Designing a minibinder against a DUF1491 protein

A phenylalanine on a helix near the target's amino terminus offers a binder a broad, nonpolar ring. Nearby lie a methionine and an isoleucine in the opening loop, while alanines and arginines follow along the helix. The target is a DUF1491 domain-containing protein from Alphaproteobacteria, and its partner is an 89-residue minibinder. All structures and binding effects here are computed, and none is measured.

Target sequence: MSINSDFIVAAFIRETRKRFLDTYLIRRGDKSSGEIFLKLNNLDGFSKIYTYKKTKTSDPWEPYSSSDWEEEKVIKSKLNKIVNIDQDIWVIELDDKKGNSPNF

Starting binder: MSKKEKKEKEKEERELKRLILEIIKGFAEDVIERHKKYGGLYSQEDVDLAKEALSGAKEALKNVGAVPKEIVERAQKKYGLIPTLYLER

Computed backbone of the complex, before any changes:
């Protein structure tokens, strides 16, 4: 048994907004099994990409390709490449000036 | 599979069931509350579906271990959450 991707996305957006963080659904993916990518934007021209690992119930967000802050143009290029390879993925953006890693 | 591994897998499945049921409950509560407050966001069919989902999730959460995983899997398909995400950009 696994949790559907749309449930994870919806729950994440709902929870971050309860914490007064700006979170947006950028791209819809496959409801059931679409891979989920999160763009963490520090609102200072830098972002990170995380991916959600459904096999983990604690700390499921893992850095994708790099753990470092990268410029927006690099992140946009990476996300575009991912979407071109797999059109079923989800993309969420979390805007957080403090840059705290996702923890739920 | 060892007894320890089997017991740990059962615990993980139970917690996954709980997570899914809590998500259903929360979104159903949101639909019902927003319908009461604003009146125009949801069809009556959507509100009726949310009431059904809330009642079922509350009952299931009383004893998550007794809930068959197939029931939880069907609930994920039946109670779609994306139509309730009104904050897309």
């Amino acid at each position: 048994m696994s949790i559907n991707s749309d449930f994870i996305v919806a729950a994440f957006i709902r929870e971050t907004r309860k914490r007064f963080l700006d979170t947006y659904l950028i791209r819809r993916g496959d409801k059931s099994s679409g891979e989920i990518f999160l763009k963490l934007n520090n609102l200072d021209g830098f972002s990170k990409i995380y991916t959600y690992k459904k096999t983990k119930t604690s700390d499921p967000w893992e850095p994708y390709s790099s753990s470092d802050w990268e410029e927006e143009k690099v992140i946009k290029s990476k996300l575009n490449k991912i979407v071109n390879i797999d059109q079923d993925i989800w993309v969420i953006e979390l805007d957080d000036k403090k840059g705290n890693s996702p923890n739920f | 599979m060892s007894k320890k591994e089997k017991k740990e897998k059962e615990k993980e499945e139970r917690e996954l069931k709980r997570l899914i049921l809590e998500i259903i409950k929360g979104f159903a509560e949101d639909v019902i509350e927003r319908h009461k407050k604003y009146g125009g966001l949801y069809s009556q069919e959507d509100v009726d579906l949310a009431k059904e989902a809330l009642s079922g999730a509350k009952e299931a959460l009383k004893n998550v271990g007794a809930v068959p995983k197939e029931i939880v899997e069907r609930a994920q398909k039946k109670y779609g959450l994306i139509p309730t995400l009104y904050l897309e950009r």

Each variant applies one or more swaps to the incumbent, the best binder so far, and is judged against it.

What happens with p.Arg89Gln, in the loop that ends the binder? It is predicted to destabilize the complex severely. Arg89 rests against target Tyr24, whereas the variant with the shorter, neutral glutamine has no reliable placement on the target. Losing that contact may matter in this design, but it hardly explains so large an effect.

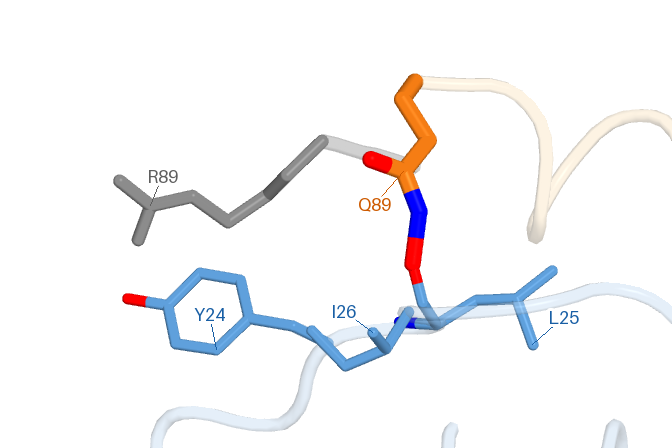
The p.Arg89Gln swap beside target Tyr24, Leu25 and Ile26, with the old side chain gray, the new one orange and the target's residues blue. Each close-up shows one of several predicted models, with close polar atoms joined by dashes; some don't hold up in repeat predictions, and the text doesn't count them.

How does p.Gln76Glu fare in the binder's third helix? Strong destabilization is predicted, and the binding position becomes uncertain. Gln76 hydrogen-bonds to the backbone of target Ser2 and Asn4 and lies against Ile3, Asn4 and Phe7. Glutamate has nearly the same shape, but it cannot donate a hydrogen bond, and its charge is probably costly to bury.

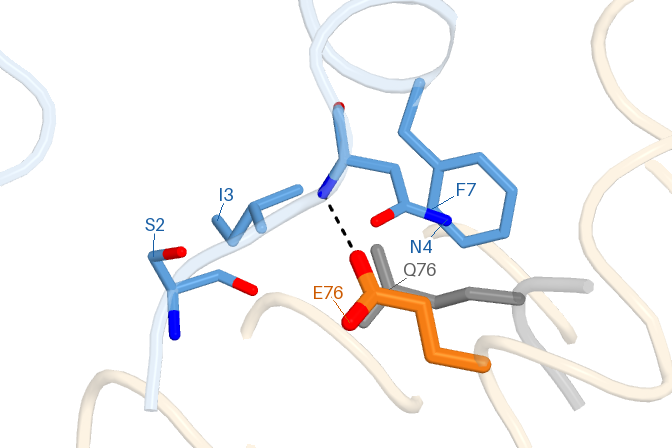
The p.Gln76Glu swap with target Ser2, Ile3, Asn4 and Phe7.

What does p.Ile24Leu do in the binder's first helix? This swap is predicted to destabilize the complex greatly. Ile24 touches target Phe7, and no dependable arrangement emerges with leucine. The two side chains differ only in where they branch, which suggests that shape matters beside the ring as well as hydrophobicity.

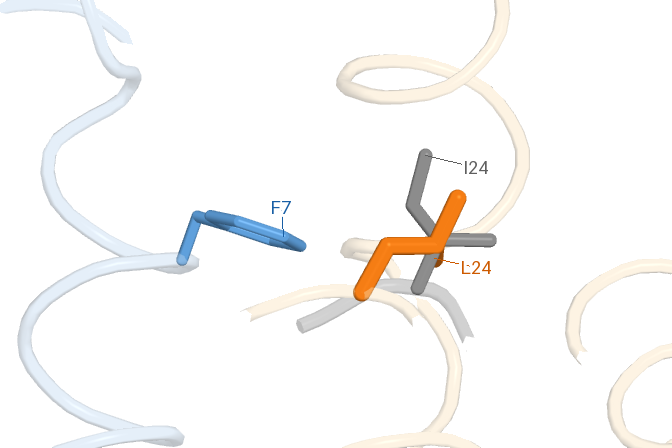
The p.Ile24Leu swap beside target Phe7.

What follows from p.Leu85Glu in the third helix? The complex is predicted to be far less stable, with no trustworthy geometry. Leu85 covers target Ala10, whose methyl group suits a hydrocarbon neighbor and presumably offers a carboxylate nothing in return for shedding water.

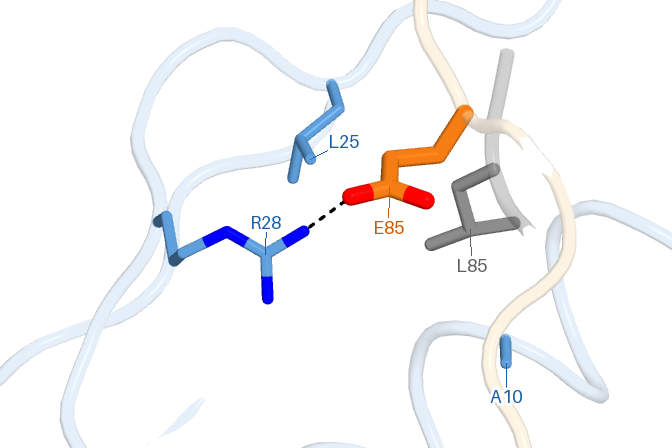
The p.Leu85Glu swap with target Ala10, Leu25 and Arg28.

How does the interface respond to p.Ile20Tyr in the first helix? The prediction is a large loss of stability. Ile20 sits against target Ile3 and Phe7. Tyrosine's long ring and polar hydroxyl may be hard to fit between them, though the variant's placement is too uncertain to show this.

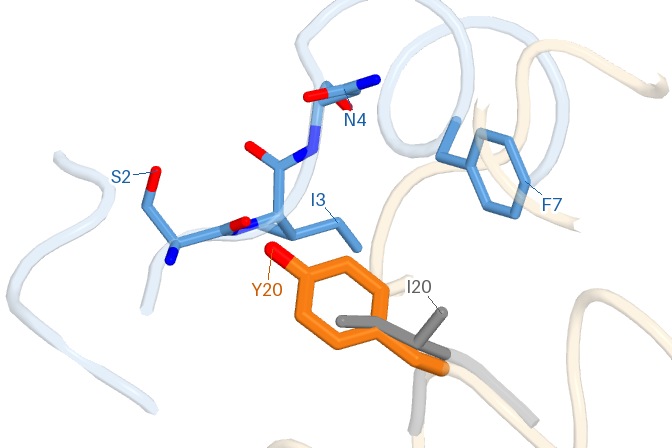
The p.Ile20Tyr variant laid onto the incumbent's pose, with target Ser2, Ile3, Asn4 and Phe7.

What if p.Ile20Val in the first helix accompanies p.Leu81Phe in the third? Together they are predicted to destabilize the complex sharply, leaving no clear binding mode. In the incumbent, Ile20 meets target Ile3 and Phe7, while Leu81 meets target Phe7 and Ala10. The pair removes bulk from one neighbor of the ring and adds it to another, and this variant cannot separate those effects.

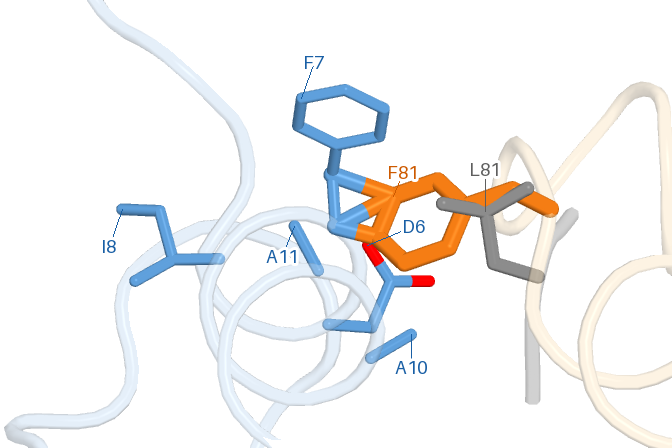
The p.Leu81Phe swap with target Asp6, Phe7, Ile8, Ala10 and Ala11.

What does a positive charge do there, through p.Leu81Lys? It is predicted to destabilize the complex heavily, and the binder cannot be placed reliably. Lysine replaces a compact, branched side chain with a flexible, charged one, probably a poor match for the nonpolar surface of target Phe7 and Ala10.

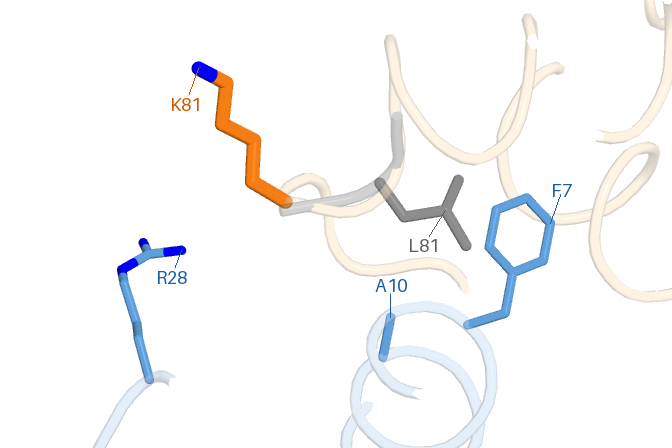
The p.Leu81Lys variant laid onto the incumbent's pose, with target Phe7, Ala10 and Arg28.

What comes of an aromatic ring in the first helix, through p.Ile24Tyr? A steep fall in stability is predicted. Isoleucine lies against target Phe7, but the tyrosine variant finds no settled position. Although aromatic rings can stack, this result and the leucine one suggest that the space suits isoleucine's particular outline.

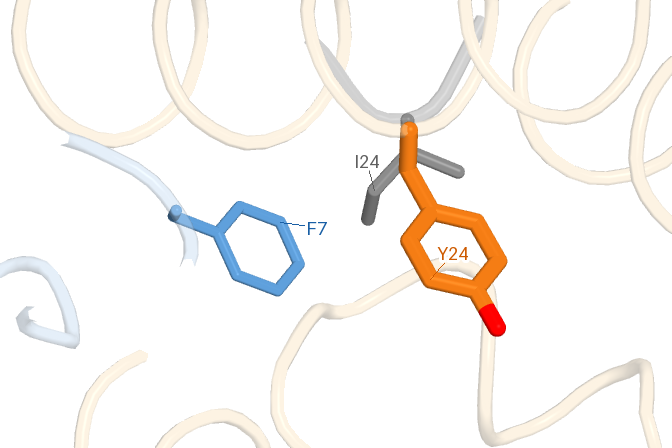
The p.Ile24Tyr variant laid onto the incumbent's pose, with target Phe7.

How does a nonpolar side chain compare with glutamine in p.Gln76Val? The modelled complex is much less stable and its geometry unresolved. Valine's side chain cannot hydrogen-bond to the backbone of target Ser2 and Asn4, and it has less reach toward Ile3 and Phe7. Taken with the glutamate result, this points to a need for a long, neutral, polar side chain.

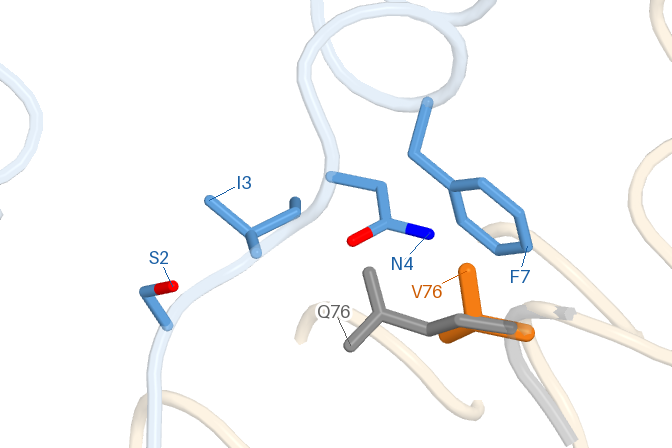
The p.Gln76Val variant laid onto the incumbent's pose, with target Ser2, Ile3, Asn4 and Phe7.

What does p.Leu81Phe do alone? It is predicted to destabilize the complex severely, again without a dependable placement. A rigid ring may crowd target Phe7 and Ala10 where leucine fits. This swap could account for the earlier pair's result, so the effect of valine at binder position 20 remains unknown. The starting binder is still the incumbent.

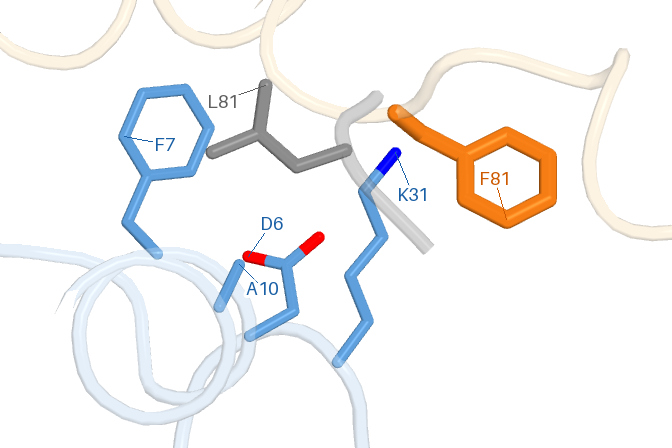
The p.Leu81Phe variant laid onto the incumbent's pose, with target Asp6, Phe7, Ala10 and Lys31.

What happens when p.Tyr79Met and p.Pro83Val arrive together in the third helix? They are predicted to stabilize the complex, and this variant becomes the incumbent. Met79 only grazes target Phe7, as the tyrosine does before the swap. Pro83 has no lasting contact, whereas Val83 rests on target Asp6 and Phe7. Binder Leu87 also gains contacts with target Leu25 and Trp90. Removing proline may let the helix sit better while valine covers more of the ring, but neither swap is tested alone.

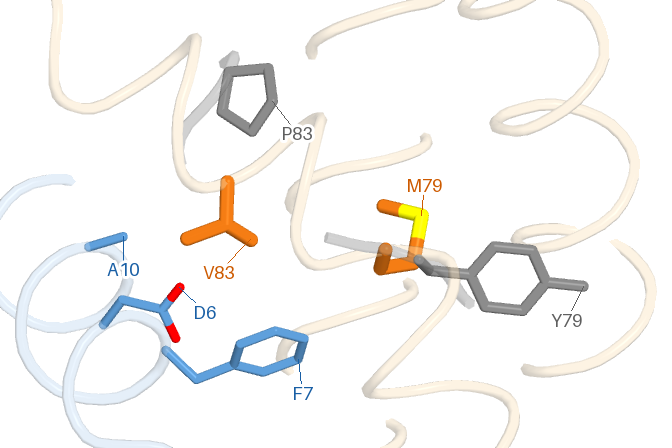
The p.Pro83Val and p.Tyr79Met swaps, with the old binder laid onto the new pose beside target Asp6, Phe7 and Ala10.

How does p.Val72Ala fare in the same helix? It is predicted to destabilize the complex. Val72 lies against target Met1, which alanine scarcely reaches. Removing two methyl groups probably leaves the methionine less well covered.

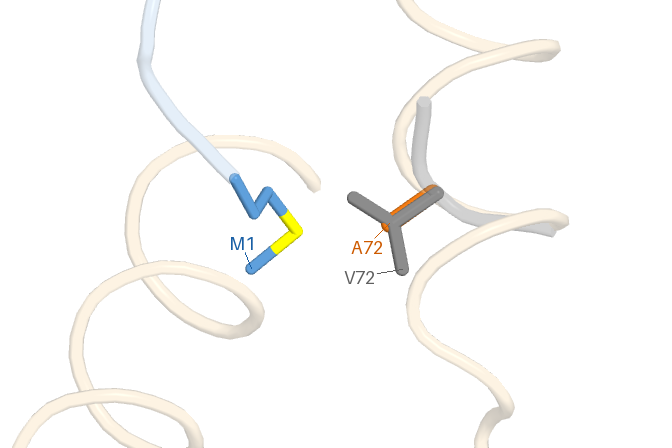
The p.Val72Ala swap beside target Met1.

What if p.Phe27Trp in the first helix joins p.Tyr86Phe in the third? The pair is predicted to destabilize the complex greatly, and the binding mode becomes unclear. In the incumbent, Phe27 touches target Ala10 and Arg14, and Tyr86 also meets that arginine. Tryptophan may be too bulky, or the lost hydroxyl may matter, but the two effects cannot be separated.

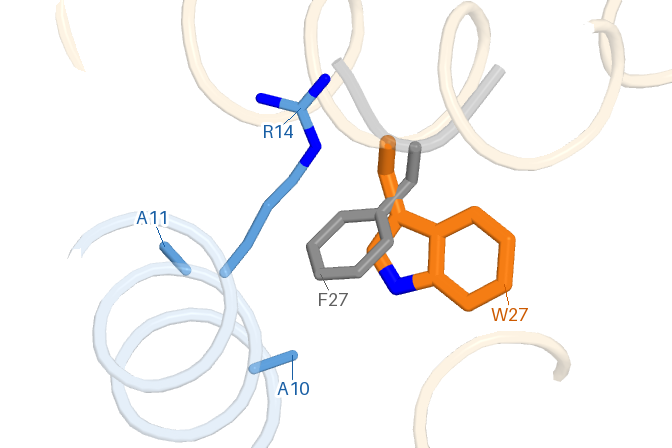
The p.Phe27Trp swap with target Ala10, Ala11 and Arg14.

What follows from p.Lys17Trp in the first helix? The computed complex is far less stable. Tryptophan touches target Met1 just as lysine does, but neighboring binder Leu16 loses its contact with that methionine. The large ring may disturb the local fit, although this change alone is a thin explanation for so large a loss.

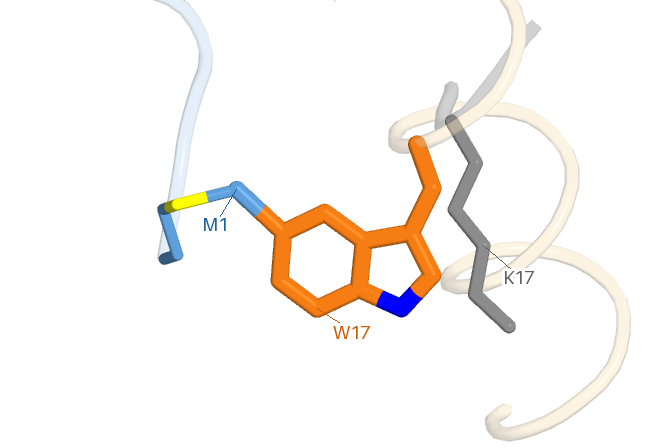
The p.Lys17Trp swap beside target Met1.

What does p.Arg89Gln do in the present incumbent? This time it is predicted to stabilize the complex, and it is carried forward. Neither arginine nor glutamine holds a persistent target contact from the terminal loop, so the contacts do not explain the gain. Arg89 no longer rests on target Tyr24 as it does in the starting binder, which may be why it can now be replaced. A swap's effect can depend on the sequence around it.

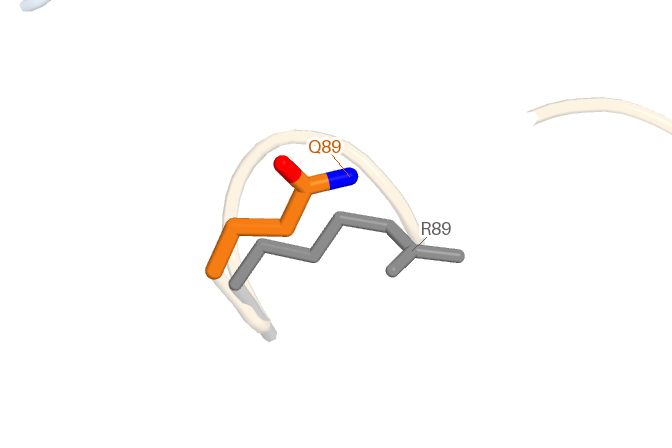
The p.Arg89Gln swap, with no target residue near enough to be drawn.

How does the first helix respond to p.Ile23Gly with p.Phe27Val? Strong destabilization of the complex is predicted. Ile23 covers target Phe7 and Ala11, while glycine merely brushes Phe7, and Val27 keeps only a faint touch on target Ala10 and Arg14. Binder Ile20 gains target Met1 and binder Glu29 forms a salt bridge with target Arg14, but binder Tyr86 leaves that arginine and binder Leu87 leaves target Leu25. Glycine may both uncover the ring and loosen the helix, though the pair alone cannot establish this.

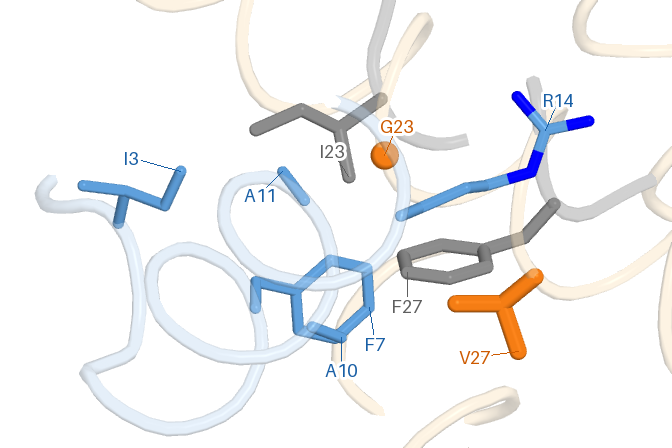
The p.Phe27Val and p.Ile23Gly swaps with target Ile3, Phe7, Ala10, Ala11 and Arg14.

What does p.Phe27Val do alone? It is predicted to stabilize the complex and joins the incumbent. Valine again only skims target Ala10 and Arg14, where phenylalanine makes fuller contact, and the same contacts of binder Tyr86 and Leu87 are lost. In return, binder Ile20 gains target Met1 and Phe7, and binder Glu29 forms its salt bridge with target Arg14. The smaller side chain may free the arginine to pair with an acid. The comparison also points to glycine at position 23 as the source of the previous variant's loss.

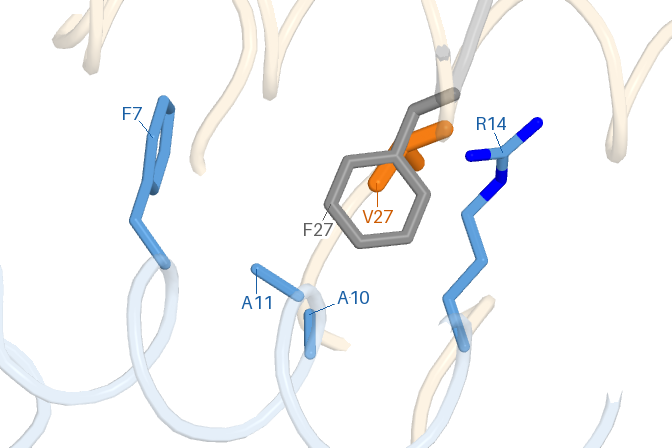
The p.Phe27Val swap with target Phe7, Ala10, Ala11 and Arg14.

The best design overall carries p.Phe27Val, p.Tyr79Met, p.Pro83Val and p.Arg89Gln. Its complex is predicted to be far more stable than the starting one, and its interface is modelled with confidence.

Final binder: MSKKEKKEKEKEERELKRLILEIIKGVAEDVIERHKKYGGLYSQEDVDLAKEALSGAKEALKNVGAVPKEIVERAQKKMGLIVTLYLEQ

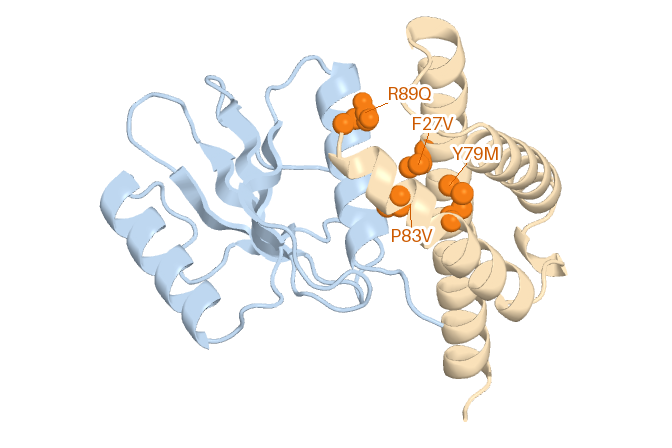
The whole final complex, with the target pale blue, the binder pale orange and the side chains that differ from the start as orange spheres.

What, then, does this target want? The predictions favor a close-fitting nonpolar surround for target Phe7, supplied by binder Ile20, Ile23, Ile24, Met79 and Val83. They favor a neutral amide at binder position 76 to hydrogen-bond with the backbone of target Ser2 and Asn4. Binder Leu16, Lys17, Lys69, Val72 and Glu73 cover target Met1, binder Leu19 meets target Ile3, and binder Leu87 reaches target Val9, Ala10 and Trp90. Beside target Arg14, the preferred arrangement is a small nonpolar residue at binder position 27, with acids at 29 and 30 for salt bridges.

The predictions argue against large rings at binder positions 17, 20 and 24, altered branching at 24, glutamate or valine at 76, and trimming 23 or 72. In the starting binder they also disfavor lysine or phenylalanine at 81 and glutamate at 85, although neither position contacts the target steadily in the final model.